Client: The target is translation initiation factor IF-1 from flowering plants (Mesangiospermae): MKEQKIIYEGLITDALPNGMFQVRLDNEDLVLGYISGKIRRSFIRILLGDRVKIEVSRYDSTKGRIIFRLPPKDSKRIKDSKDTKDSKD

The starting minibinder is: DEEEAYDRFDRAMEEAIPTLSRRIRREGASKAERIAIIQRFLDENPEIRRILEKHGALPILYGFFLSQ

A model of the two together, with the target as the first chain:
């Protein structure tokens, strides 16, 4: 079997020292996360109460890599980009 | 280039965290033992040590395994 990584969505419930975060997944599991290099490069700050996507390995579900910050409220984007036919200009 | 540096950071963490998790679960019960295991891993992997030092990320590695 090949190693699998699963991407979860969750909430930042605690900001810990040294750039670590406690993330409560939507399934209520707690995961300790660090910020990915991609987010660090973008200078995006992760704060308490932010919703995030976190990448977690099947073999160590207690630690993960935060890979994306979700919008705080208004999510206009649907994952499937093929059906987007709204155009104004 | 900064993009390559952050990619190397991600790869370094992908290698370090699973390896240290396995070693610490087997060998490291006390804080001092975990520090020694982390230091030994970094000595064995000087390229990873250098990458993490550049990003100020050594404290993340210690924090992952020294926090209770």
């Amino acid at each position: 079997m090949k190693e699998q990584k699963i991407i979860y969505e969750g909430l930042i419930t605690d900001a810990l020292p040294n750039g670590m975060f406690q993330v409560r997944l939507d399934n209520e599991d707690l995961v300790l996360g660090y910020i990915s290099g991609k987010i660090r490069r973008s200078f995006i700050r992760i704060l308490l109460g932010d919703r995030v996507k976190i990448e977690v390995s099947r073999y160590d579900s207690t630690k993960g890599r935060i890979i994306f910050r979700l919008p705080p409220k208004d999510s206009k984007r649907i994952k499937d980009s093929k059906d987007t036919k709204d155009s104004k200009d | 280039d900064e993009e390559e540096a952050y990619d190397r950071f991600d790869r370094a963490m992908e290698e370090a965290i699973p390896t240290l998790s396995r070693r610490i679960r087997r060998e490291g019960a006390s804080k001092a033992e975990r520090i020694a295991i982390i230091q030994r891993f970094l000595d064995e992997n000087p390229e990873i040590r250098r990458i993490l030092e550049k990003h100020g990320a050594l404290p993340i590695l210690y924090g992952f395994f020294l926090s209770q």

Consultant: All the structures and binding outcomes we discuss are a model's predictions, not laboratory measurements.

Client: The first trial is Phe64Ile, in the binder's fourth helix. How does it fare?

Consultant: It is computed to be neutral, so the starting design stays. Phe64 lies against the target's Met20, Leu32, Gly33, Tyr34 and Lys63. The smaller isoleucine gives up Met20 and Gly33, and binder Phe9 loses touch with target Tyr34. This largely nonpolar patch apparently does not require an aromatic ring.

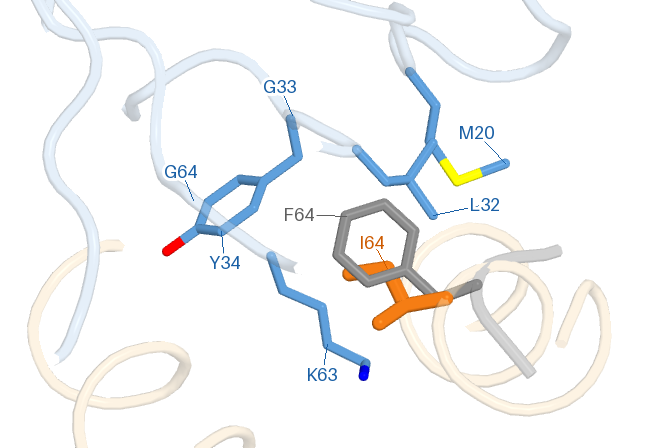
Phe64Ile beside target Met20, Leu32, Tyr34 and Lys63, with the old side chain gray, the new one orange and target residues blue. Here and below, any dashes link polar atoms that lie close in one sampled model; the text follows the consensus of the predictions, so the two can differ.

Client: What about Glu27Ala, in the first helix, together with Phe64Met?

Consultant: The pair is computed to be favorable and becomes the best design so far. Position 27 makes no lasting contact with the target either way. Met64 keeps the target's Met20, Leu32, Tyr34 and Lys63, and its flexible chain may settle among them more easily than a rigid ring, but neither mutation can be credited alone.

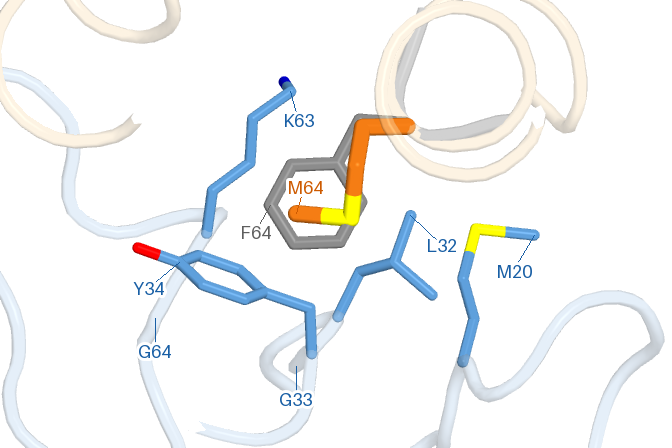
Phe64Met near target Met20, Leu32, Tyr34 and Lys63, with the old binder superimposed on the new pose.

Client: And Ile60Tyr with Met64Ile, both in the fourth helix?

Consultant: This is computed to be strongly unfavorable, and both are dropped. Ile60 rests on target Tyr34 in the best design so far, whereas tyrosine meets the target's Asn18, Gly19 and Met20 and hydrogen bonds to Arg40. Ile64 also lacks methionine's contact with Tyr34. Losing cover on that ring may outweigh the new contacts. Isoleucine at 64 is tolerated in the first trial, which casts suspicion on the bulky tyrosine without proving it responsible.

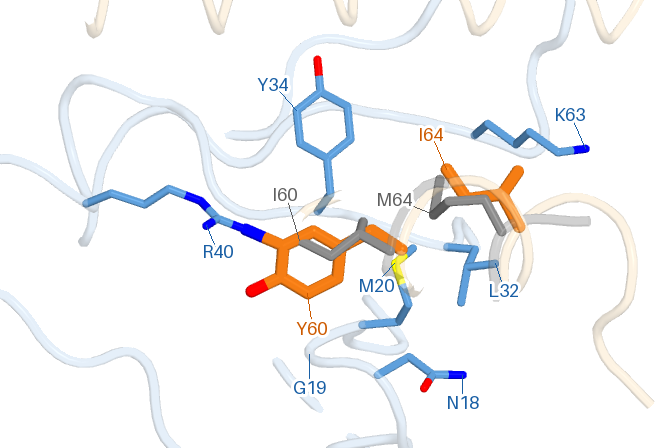
Ile60Tyr and Met64Ile among target Asn18, Met20, Leu32, Tyr34, Arg40 and Lys63.

Client: How do Tyr6Phe and Gln68Met do together?

Consultant: They are computed to be neutral and are not kept. In the first helix, phenylalanine lies against the target's Gly37, Arg40 and Arg41 just as tyrosine does, so the hydroxyl looks dispensable. At the binder's tail, Gln68 only grazes the target's Leu32, Thr62 and Lys63, and methionine finds no stable partner.

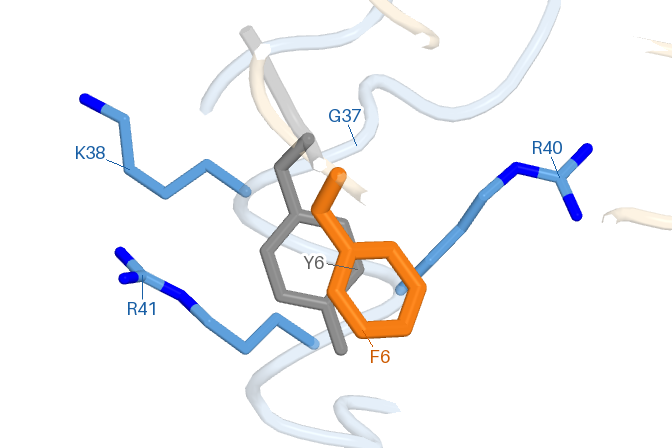
Tyr6Phe beside target Gly37, Lys38, Arg40 and Arg41.

Client: What happens with Asp10Gln and Ile17Val, in the first helix?

Consultant: They are computed to be highly unfavorable and are discarded. Asp10 forms a salt bridge with target Arg65 and a hydrogen bond to the backbone of target Gly37, while Ile17 leans on target Tyr34. The variant cannot be placed reliably on the target, so its contacts are unknown. Glutamine removes the charge and valine shortens the nonpolar reach; either or both could be to blame.

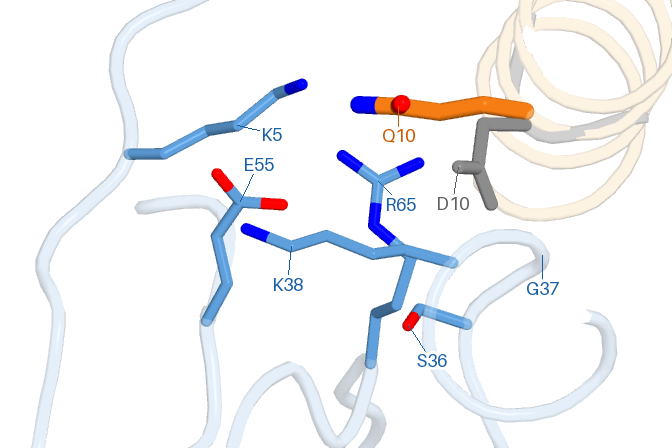
Asp10Gln near target Ser36, Gly37 and Arg65, with the variant superimposed on the earlier design's pose.

Client: What does Gln68Arg do at the tail?

Consultant: Its effect is computed to be negligible, so glutamine stays. Arginine trades faint contact with the target's Leu32, Thr62 and Lys63 for a brush against Thr62 alone. The end of the chain seems to contribute little.

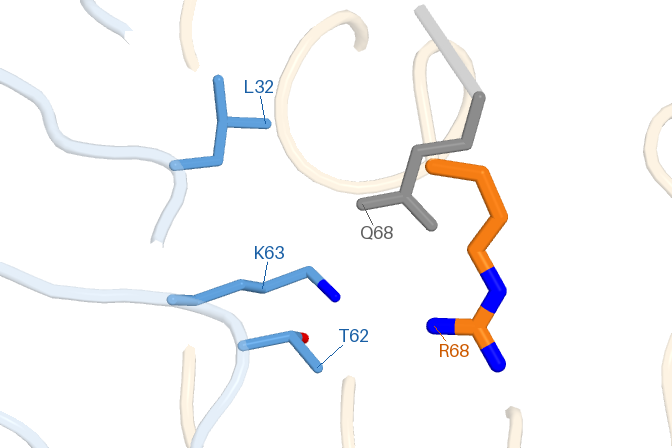
Gln68Arg beside target Leu32, Thr62 and Lys63.

Client: And Glu33Leu, in the binder's second helix?

Consultant: That is computed to be neutral and is left out. Neither side chain engages the target, which probably explains why replacing a charge with a nonpolar group matters so little.

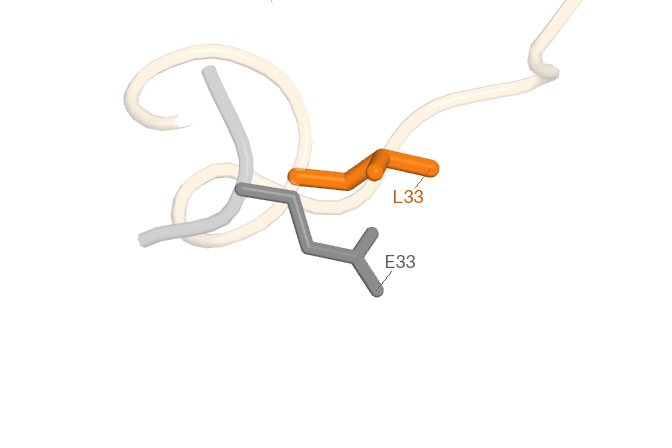
Glu33Leu, with no target residue near enough to draw.

Client: How about Ser21Asp, in the first helix?

Consultant: On balance it is computed to be neutral, and serine remains. Ser21 hydrogen bonds to target Asp60. Aspartate puts a negative charge beside that acid, but gains a salt bridge to target Lys63, while binder Arg25 pairs with Asp60. The attraction and repulsion may roughly cancel.

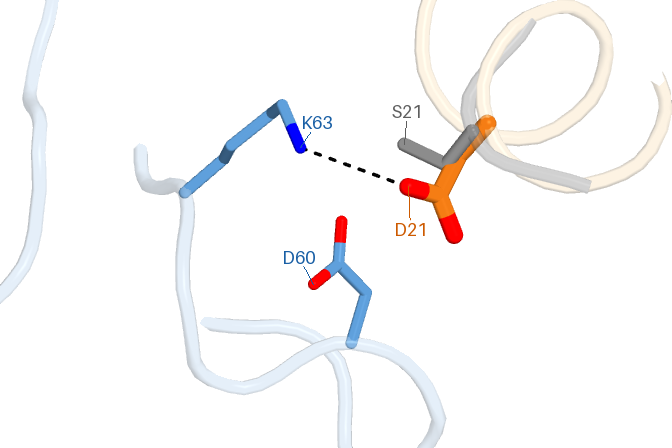
Ser21Asp beside target Asp60 and Lys63.

Client: What comes of Tyr6Pro?

Consultant: It is computed to be neutral and is not carried forward. Proline loses the tyrosine's contacts with the target's Gly37, Arg40 and Arg41, and binder Phe9 comes away from Arg40 too. Proline also tends to disrupt helices, so one might expect a penalty. The contacts do not explain its absence.

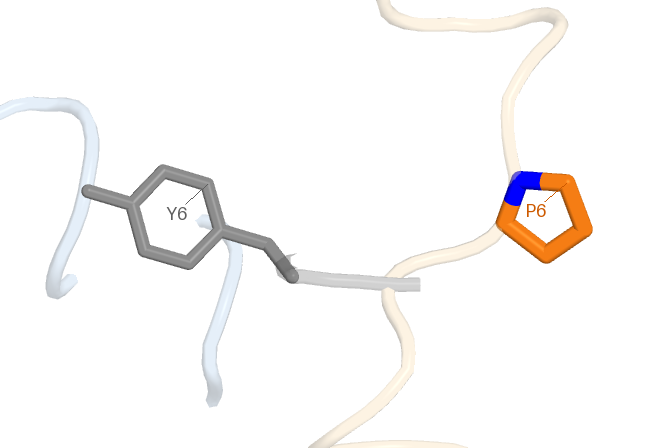
Tyr6Pro, with the old binder superimposed on the new pose and no target residue near enough to draw.

Client: And Ser21Thr?

Consultant: This swap is computed to be neither favorable nor unfavorable, so Ser21 stays. Threonine also carries a hydroxyl and preserves both the hydrogen bond and the close fit with target Asp60. Binder Pro18 picks up a contact with target Glu3, to no evident benefit.

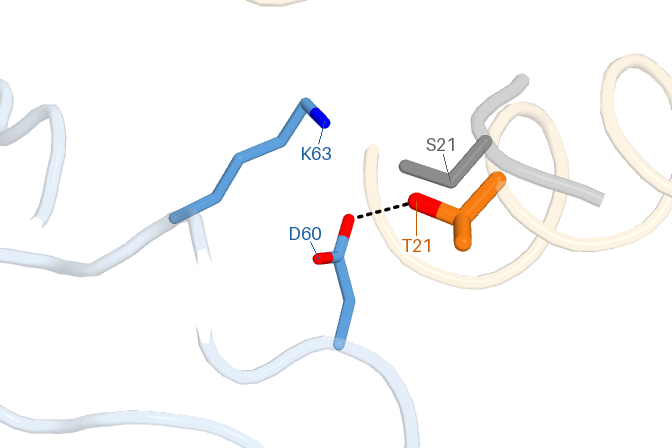
Ser21Thr beside target Asp60 and Lys63.

Client: What about His55Phe, in the third helix?

Consultant: It is computed to be favorable, and joins Glu27Ala and Phe64Met in the best design so far. Both rings merely skim target Arg40, so the contacts do not account for the gain. The more hydrophobic phenylalanine might steady the binder's own fold, but that is conjecture.

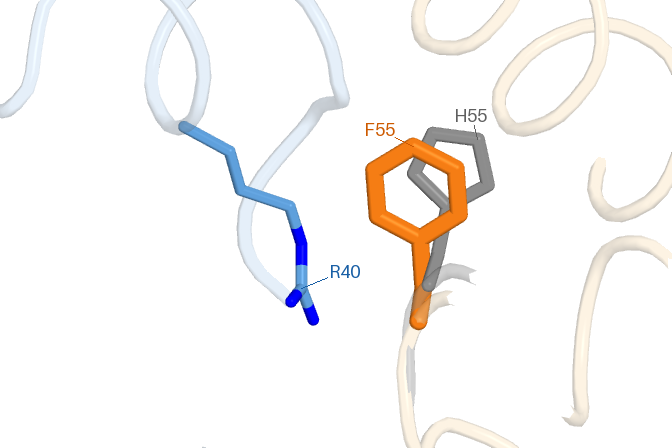
His55Phe near target Arg40.

Client: How does Pro18Ala fare in the first helix?

Consultant: The change is computed to be neutral, so proline stays. Pro18 has no persistent target contact, and alanine, though usually better suited to a helix, only brushes target Tyr59. Elsewhere, binder Glu14 leaves the target's Arg65 and like-charged Glu55, and binder Ile60 leaves target Tyr34, without apparent net cost.

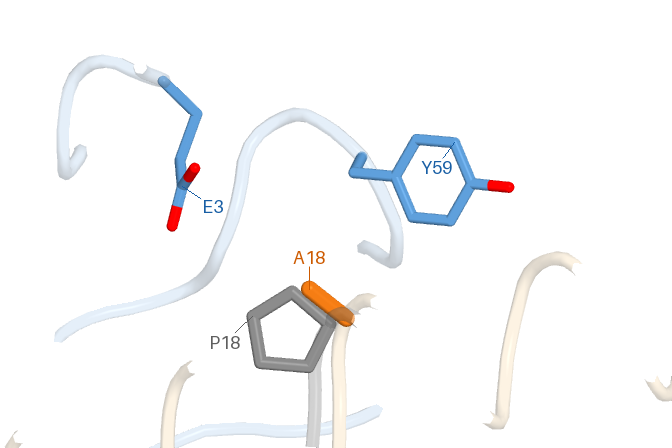
Pro18Ala near target Glu3 and Tyr59.

Client: And Met13Tyr, in the same helix?

Consultant: That mutation is computed to be strongly unfavorable and is rejected. Met13 sits against target Tyr34, whereas the tyrosine variant has no dependable predicted placement. A plausible reading is that a broad, rigid ring cannot reproduce the fit of methionine's pliable nonpolar chain.

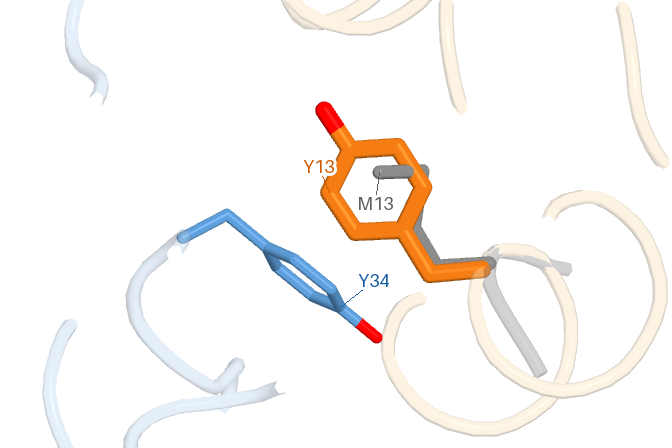
Met13Tyr beside target Tyr34.

Client: What of Met13Ser combined with Arg22Met, further along that helix?

Consultant: Together they are computed to be very unfavorable, and neither is kept. Serine still touches target Tyr34 and even hydrogen bonds to it, while position 22 goes from no regular contact to grazing target Tyr59. Binder Glu14 and Ile60 lose the same contacts as with the neutral Pro18Ala, and Glu14 meets target Lys5. Given Met13Tyr, losing methionine's nonpolar fit is the likelier cause, although Arg22Met cannot be excluded.

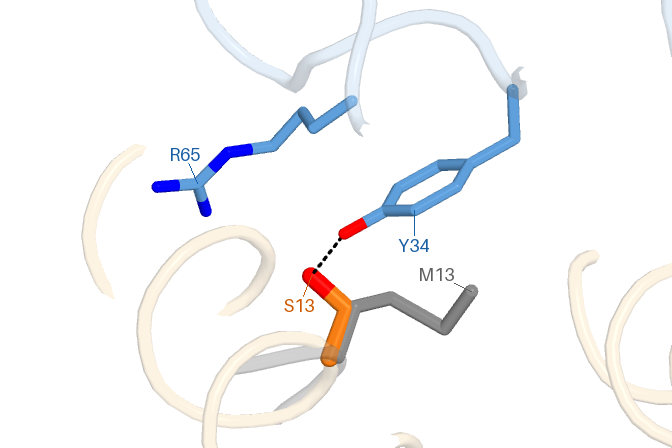
Met13Ser near target Tyr34 and Arg65.

Client: What does Ala27Leu do?

Consultant: It is computed to be neutral, leaving alanine in place. Like glutamate and alanine, leucine makes no sustained contact with the target from this first-helix position, so its extra bulk seems to have nothing to offer the interface.

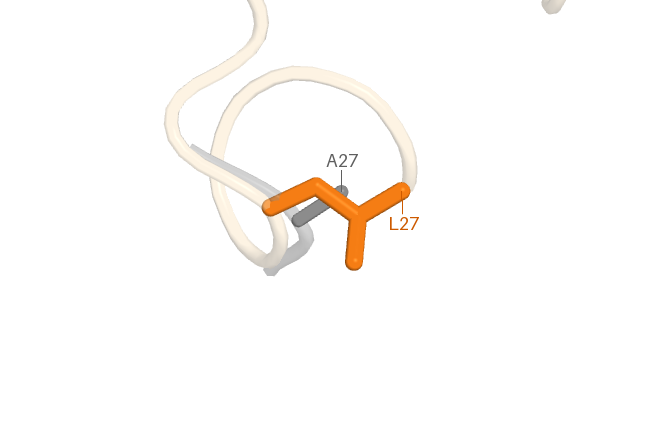
Ala27Leu, with no target residue close enough to show.

Client: And Asp7Glu, in the first helix?

Consultant: The difference is computed to be negligible, and Asp7 stays. The charge is conserved, and neither acid holds on to the target. Binder Glu14 stops resting against target Arg65, again suggesting that this contact is expendable.

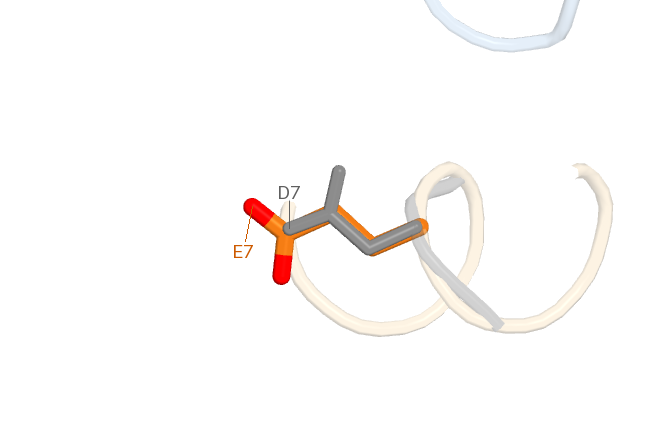
Asp7Glu, with no target residue within drawing distance.

Client: How about Ile60Thr, in the fourth helix?

Consultant: This one is computed to be favorable and is kept. Isoleucine lies against target Tyr34, whereas threonine hydrogen bonds to the backbone of target Asn18, in a loop. A small hydroxyl-bearing side chain appears to suit that polar backbone, and the bond may be worth more than the nonpolar contact it replaces.

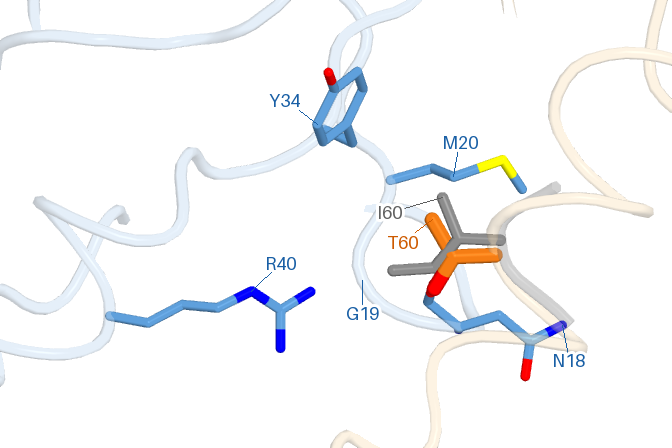
Ile60Thr among target Asn18, Gly19, Met20, Tyr34 and Arg40.

Client: Which design is best overall?

Consultant: The one carrying Glu27Ala, His55Phe, Ile60Thr and Phe64Met, which is computed to be far more favorable than the start: DEEEAYDRFDRAMEEAIPTLSRRIRRAGASKAERIAIIQRFLDENPEIRRILEKFGALPTLYGMFLSQ

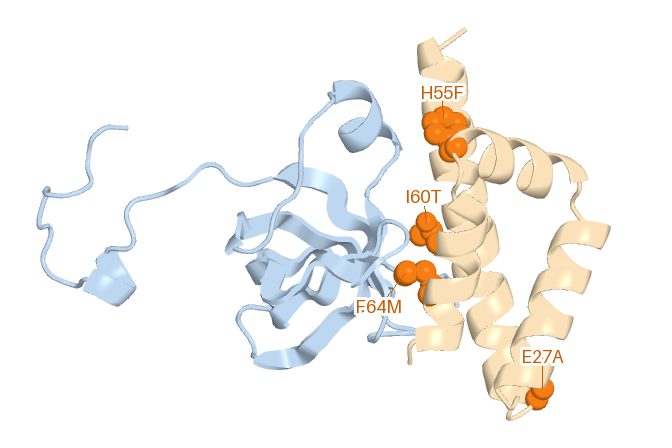
The final complex, with the target pale blue, the binder pale orange and side chains that differ from the start as orange spheres.

Client: So what does this target want from a binder?

Consultant: The predictions favor nonpolar side chains around target Tyr34, supplied by the binder's Phe9, Met13, Ile17 and Met64, with the clearest case for methionine at 13. Position 64 also covers the target's Met20, Leu32 and Lys63. Phenylalanine and isoleucine perform alike there, and methionine's advantage appears only alongside Glu27Ala.

Around that core, they favor well-placed polar groups on the binder: threonine at 60 for the backbone of target Asn18, and probably aspartate at 10 for the target's Arg65 and Gly37. Phenylalanine at 55 is also preferred, for unclear reasons. The binder's Glu3, Glu14 and Arg25 form modelled salt bridges with the target's Arg41, Lys5 and Asp60 respectively, though no trial mutates them.

The predictions argue against tyrosine at 13 and, from paired mutations only, against serine at 13, tyrosine at 60, and removing the charge at 10 while shortening 17. The substitutions tried at binder positions 6, 7, 18, 21, 33 and 68 make little difference, even where they add or remove a contact.